The target was an IclR helix-turn-helix domain-containing protein.

Target sequence: MSTETPDPLVRMAITPVLRAAAQRGACITYRDLASEAGIEAPHSIHRTTLALEAMMRDDHAAGRPLLAALAISKRGIPAPGFFQLLRELGRYDGPDEGAEAERHHARELDAALAHWGQPDA

Starting binder: MSEEERRRRVIERYRRIRELGKRKGVSANLLRILREELELGLKDESALEELEKNFDEIERFLREQ

Every structure and binding effect here was predicted, and none was measured.

## Round 1

We began with valine in place of the binder's Leu30, which rested against target Leu9. Due to this replacement, the predicted interaction was undermined. No reliable binding position emerged, but valine may have been too short to reach Leu9.

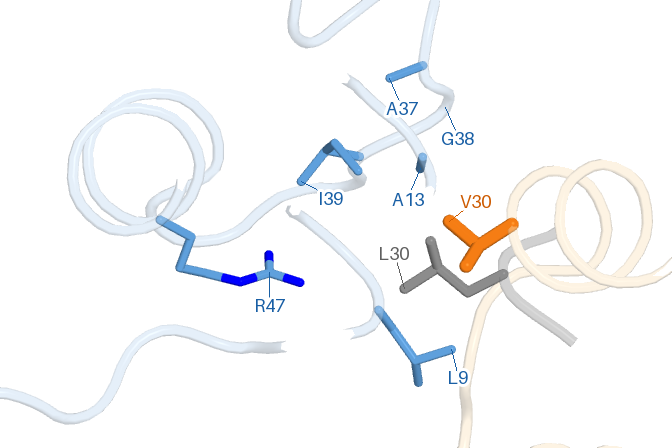
Valine (orange) in place of Leu30 (gray), with target residues including Leu9 and Ala13 in blue. Throughout, dashed lines are the polar contacts of just the one model drawn; the text counts only contacts that most of the models share.

## Round 2

Next came leucine in place of Glu50, a residue in the binder's third helix with no lasting target contact. This variant's predicted affinity was higher, and it became the baseline. Leu50 made no lasting contact either, although binder Asn54 now met target Met12. The contacts left the gain largely unexplained.

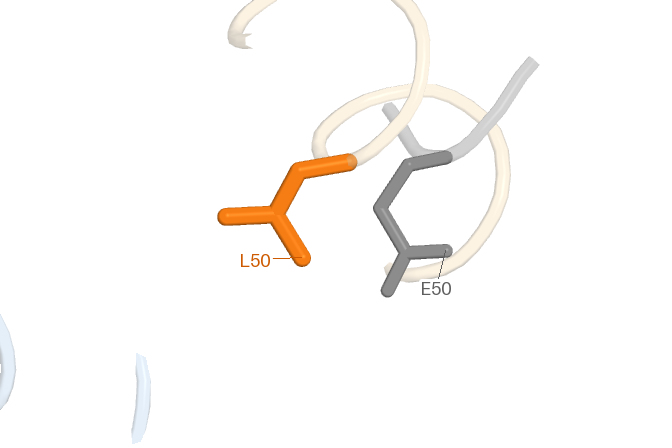
Leucine in place of Glu50, with no target residue near enough to draw.

## Round 3

The binder received valine in place of Ile33, aspartate in place of Glu37 and methionine in place of Phe61. The originals touched target Ala13, Met12 and the Thr5, Asp7 and Pro8 patch, respectively. Predicted affinity turned out far lower. The complex was uncertain, and no single replacement could be blamed.

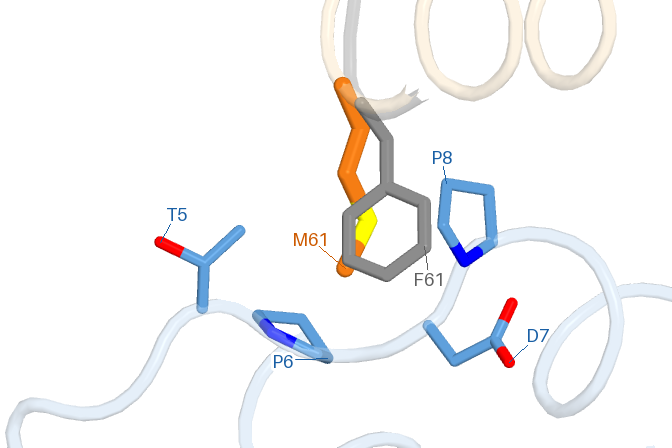
Methionine in place of Phe61, beside target Thr5, Asp7 and Pro8.

## Round 4

This round put lysine in place of Leu30, serine in place of Asn54 and aspartate in place of Glu57. Leu30 touched target Leu9, while Asn54 hydrogen-bonded to target Arg11 and Glu57 formed a salt bridge with it. Compared with the baseline, the set produced much looser predicted binding. With no dependable structure, we could only suspect the charge beside Leu9 or a shorter reach toward Arg11.

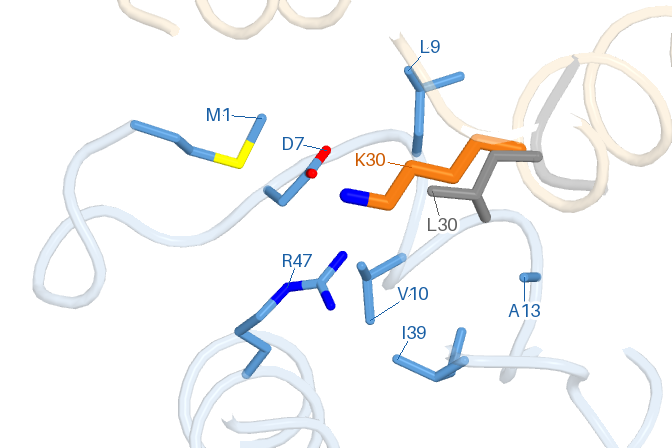
Lysine in place of Leu30, overlaid on the earlier complex near target Leu9 and Val10.

## Round 5

Here we had arginine in place of Leu30, tryptophan in place of Glu37 and isoleucine in place of Leu51. Leu30 met target Leu9, Glu37 lay against target Met12, and Leu51 grazed it. The variant was predicted to bind far less strongly. Its placement was unresolved, though losing Leu30's nonpolar fit may again have contributed.

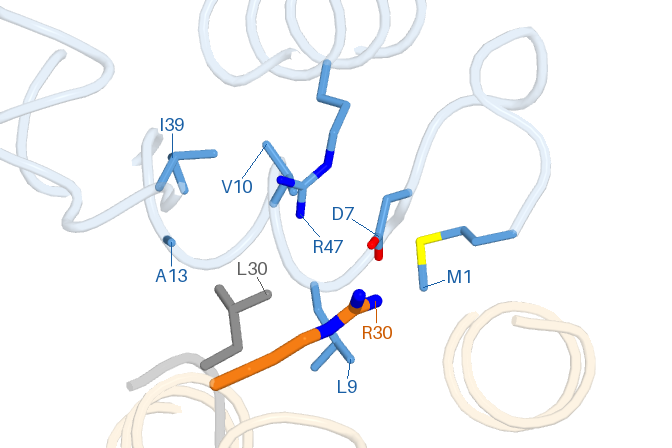
Arginine in place of Leu30, overlaid on the earlier complex near target Leu9 and Arg47.

## Round 6

The binder took leucine in place of Ile17, methionine in place of Glu37 and glutamate in place of Leu42. Only Glu37, in the second helix, had a steady partner, target Met12. Due to these replacements, the predicted interaction was greatly reinforced, and all three entered the baseline.

The binder shifted, and Met37 lay against target Met12, Thr15 and Pro16. Binder Arg32 gained a hydrogen bond to the target's Ala37 backbone, Leu40 reached target Pro16, and Asp44 formed a salt bridge with target Arg19. Some packing by binder Val26, Leu34 and Asn54 was lost. Methionine plausibly suited this largely nonpolar patch better than glutamate, but it was never tested alone.

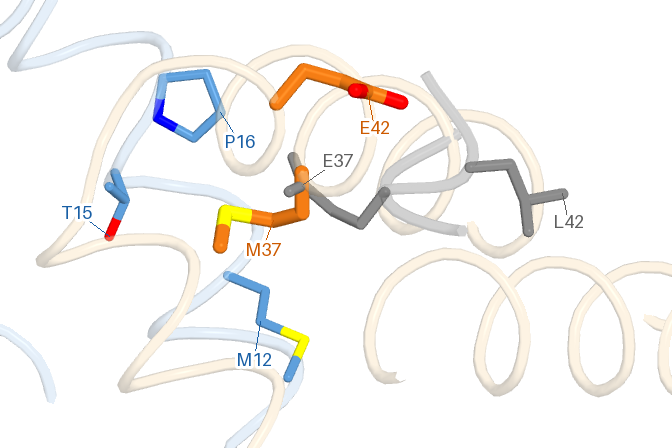
Methionine in place of Glu37 and glutamate in place of Leu42, with target Met12, Thr15 and Pro16.

## Round 7

Next were glycine in place of Arg32 and methionine in place of both Leu50 and Leu51. Arg32 bonded to the target's Ala37 backbone, both leucines now touched target Met12, and Leu50 also met target Arg11. Predicted affinity was far below the baseline's. No clear arrangement emerged; glycine may have sacrificed both the hydrogen bond and helix stability.

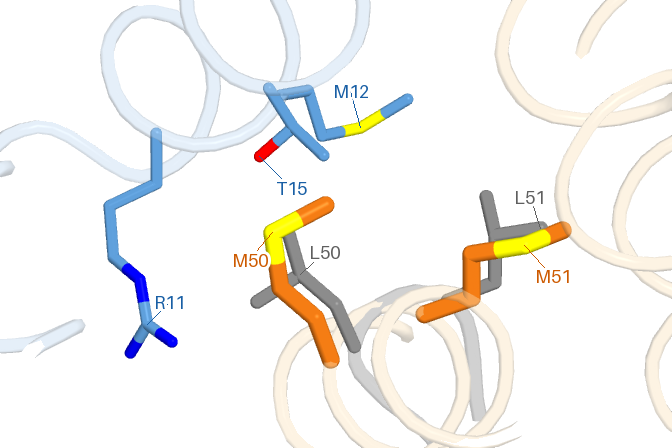
Methionine in place of Leu50 and Leu51, near target Arg11, Met12 and Thr15.

## Round 8

Glutamate in place of Leu50 restored the starting residue, at a position now against target Arg11 and Met12. Predicted affinity following this reversal turned out far lower. The binder could not be placed reliably, but the result suggested that nonpolar packing mattered more here than a possible charge pair with Arg11.

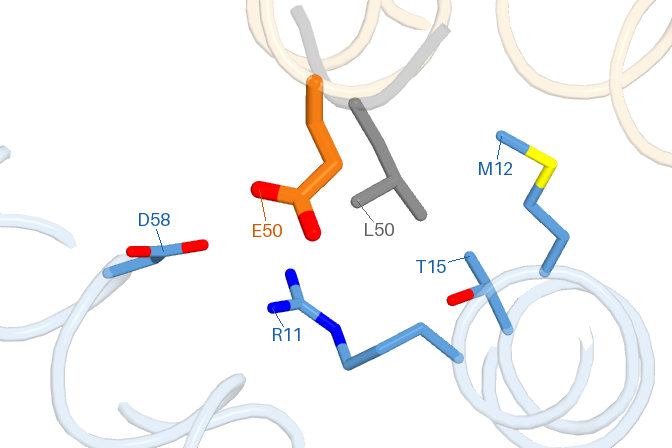
Glutamate in place of Leu50, overlaid on the earlier complex near target Arg11 and Met12.

## Round 9

This round combined methionine in place of Asn29, phenylalanine in place of Met37 and proline in place of Asp44. Their respective target partners had been the Gly38 backbone, the Met12, Thr15 and Pro16 patch, and Arg19. Against the baseline, they produced much looser predicted binding. The binder moved, Met29 met target Leu9, and Phe37 missed Met12. The Gly38 hydrogen bond and the salt bridges to target Arg19 and Arg64 disappeared, probably outweighing the new packing.

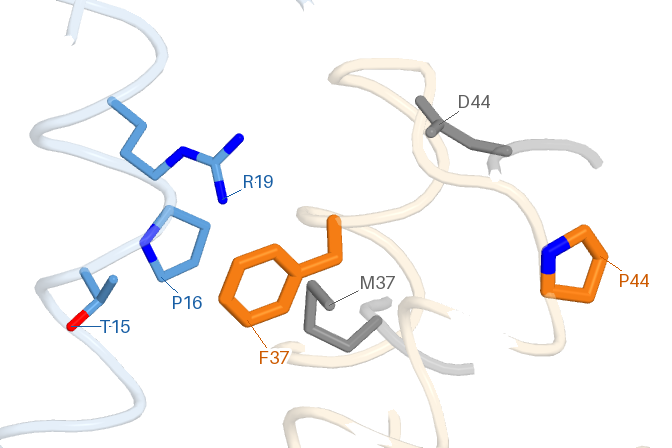
Phenylalanine in place of Met37 and proline in place of Asp44, near target Thr15, Pro16 and Arg19, with the old binder overlaid on the new complex.

## Round 10

Then came glutamine in place of Asp44, the binder loop residue paired with target Arg19. This variant was expected to bind far less strongly. Its position was uncertain, but neutral glutamine cannot form a salt bridge, a likely reason for the drop.

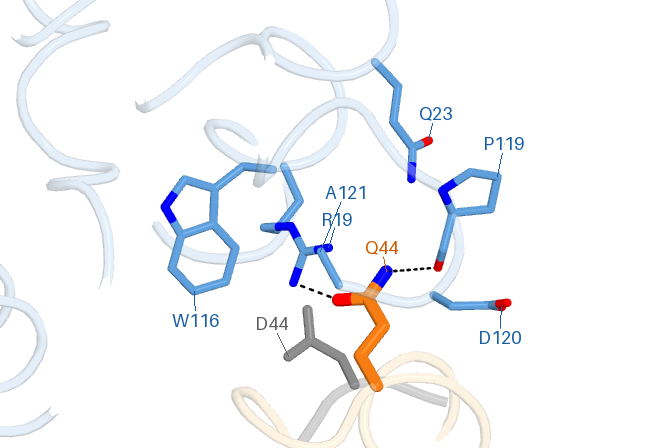
Glutamine in place of Asp44, near target Arg19, Gln23 and Trp116.

## Round 11

The binder's third helix took aspartate in place of Asn54, isoleucine in place of Glu57 and tryptophan in place of Phe61. The first two had touched target Pro8, and the last target Leu9. Due to these replacements, the predicted interaction was severely undermined. Yet those contacts survived, Asp54 paired with target Arg11, and Trp61 reached target Pro6. The contacts did not explain the loss.

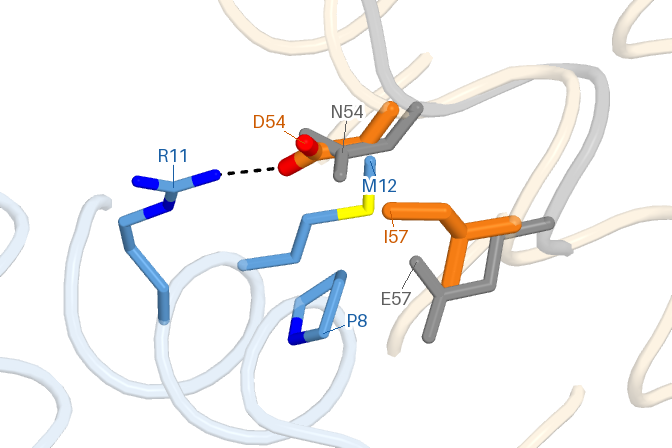
Aspartate in place of Asn54 and isoleucine in place of Glu57, near target Pro8 and Arg11.

## Round 12

We next saw leucine in place of Glu36, arginine in place of Glu49 and tyrosine in place of Phe61. Glu36 brushed target Pro16, Glu49 paired with target Arg64, and Phe61 touched target Leu9. The variant's computed affinity was far lower. No trustworthy complex emerged, though repulsion between Arg49 and target Arg64 was a plausible contributor.

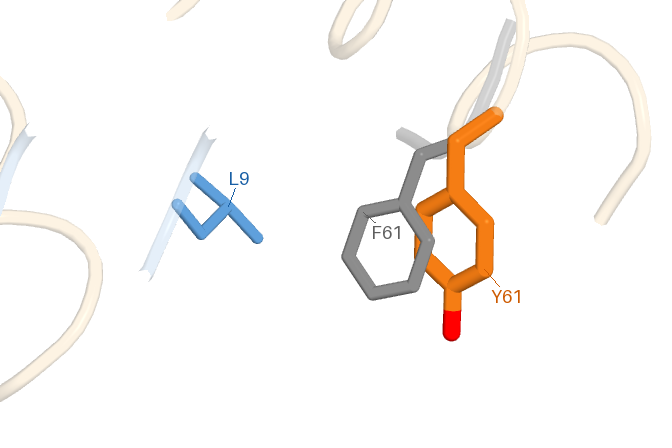
Tyrosine in place of Phe61, overlaid on the earlier complex beside target Leu9.

## Round 13

This variant carried asparagine in place of Lys43, tryptophan in place of Leu50 and glutamate in place of Asp56. Lys43 grazed target Asp120 and Ala121, Leu50 met target Arg11 and Met12, and Asp56 had no steady partner. Predicted affinity turned out lower. Trp50 added target Pro8, but binder Leu51 lost Met12, and binder Lys53 lost its salt bridge to target Asp58. The large ring may have displaced its neighbours.

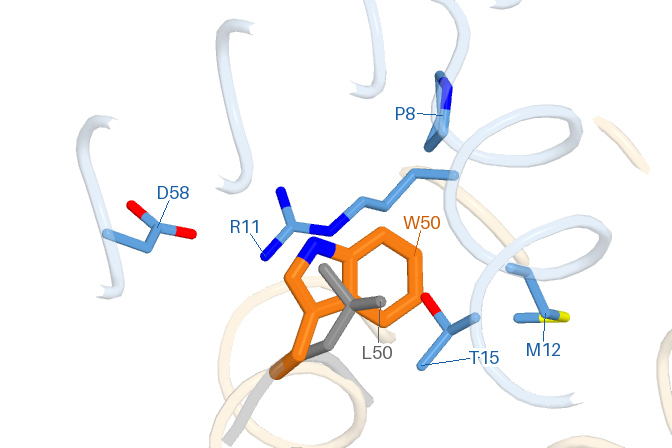
Tryptophan in place of Leu50, near target Pro8, Arg11 and Met12.

## Round 14

Now came leucine in place of Glu36, threonine in place of Asp44 and phenylalanine in place of Leu50. On the target, the originals respectively brushed Pro16, paired with Arg19, and lay against Arg11 and Met12. Compared with the baseline, these produced much looser predicted binding. The arrangement was unresolved, but losing Asp44's charge may again have hurt.

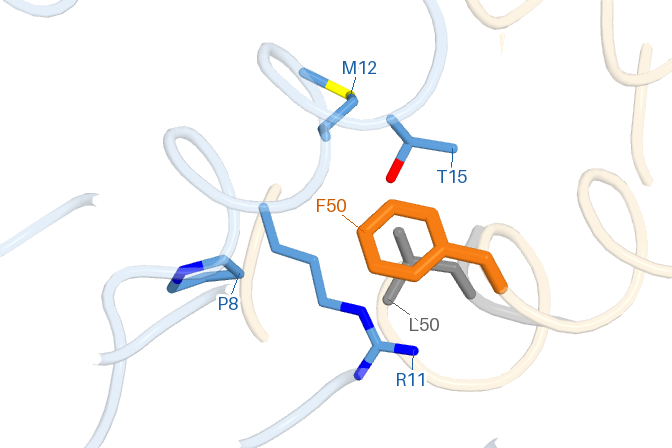
Phenylalanine in place of Leu50, near target Arg11 and Met12.

## Round 15

Valine in place of Ile33 shortened a second-helix side chain touching target Met12 and Ala13. The variant was predicted to bind about as strongly, and the baseline stayed. Valine kept both contacts, which probably sufficed, although binder Arg32 lost its hydrogen bond.

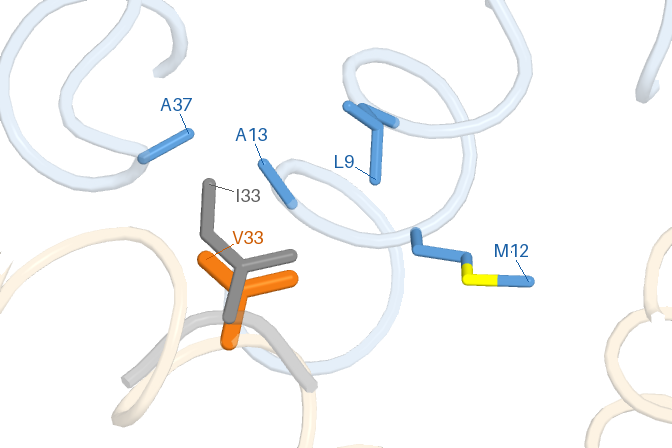
Valine in place of Ile33, near target Met12, Ala13 and Ala37.

## Round 16

The binder received glutamate in place of Leu50, phenylalanine in place of Leu51 and aspartate in place of Glu57. Together the originals covered target Pro8, Arg11 and Met12. Due to these replacements, the modelled interaction was greatly undermined. No reliable placement emerged, and Glu50, costly alone in round 8, could have accounted for the drop.

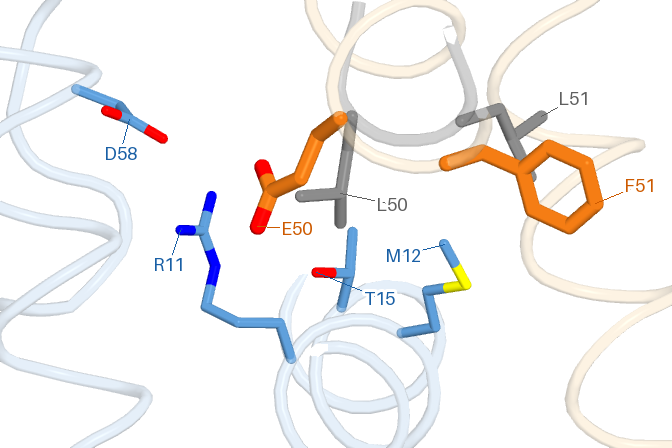
Glutamate in place of Leu50 and phenylalanine in place of Leu51, overlaid on the earlier complex near target Arg11 and Met12.

## Round 17

Here we had asparagine in place of Lys43, valine in place of Ile58 and isoleucine in place of Phe61. Lys43 skimmed target Asp120 and Ala121, Ile58 touched target Pro8, Leu9 and Met12, and Phe61 also met Leu9. Predicted affinity was higher, and this became the baseline. Asn43 settled against Asp120, Val58 kept Leu9 and Met12, and Ile61 kept Leu9. Smaller side chains may have fitted more comfortably, though none was tested separately.

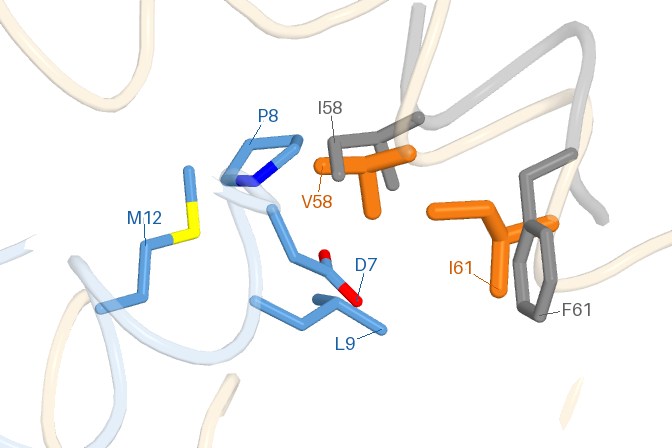
Valine in place of Ile58 and isoleucine in place of Phe61, near target Pro8, Leu9 and Met12.

## What the predictions favored

Round 17 gave the best design, predicted to bind far better than the start. It carried Leu17, Met37, Glu42, Asn43, Leu50, Val58 and Ile61.

Final binder: MSEEERRRRVIERYRRLRELGKRKGVSANLLRILREMLELGENDESALELLEKNFDEVERILREQ

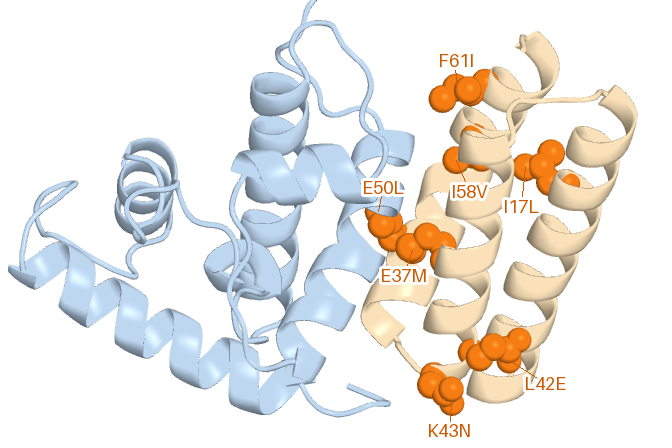
The final complex, with the target pale blue, the binder pale orange and the replaced side chains as orange spheres.

The predictions favored nonpolar, nonaromatic side chains along the target helix from Leu9 to Pro16, supplied by binder Leu30, Ile33, Met37, Leu40, Leu50, Leu51, Val58 and Ile61. Position 33 also accepted valine. Around that core, binder Asp44, Glu49 and Lys53 paired with target Arg19, Arg64 and Asp58, while binder Asn29 and Arg32 hydrogen-bonded to the target backbone.

The clearest things to avoid, each tested alone, were valine at binder position 30, glutamate at 50 and neutral glutamine at 44. New aromatic rings at 37, 50, 51 or 61 also fared poorly in the predictions, but only alongside other replacements, so that warning was less certain.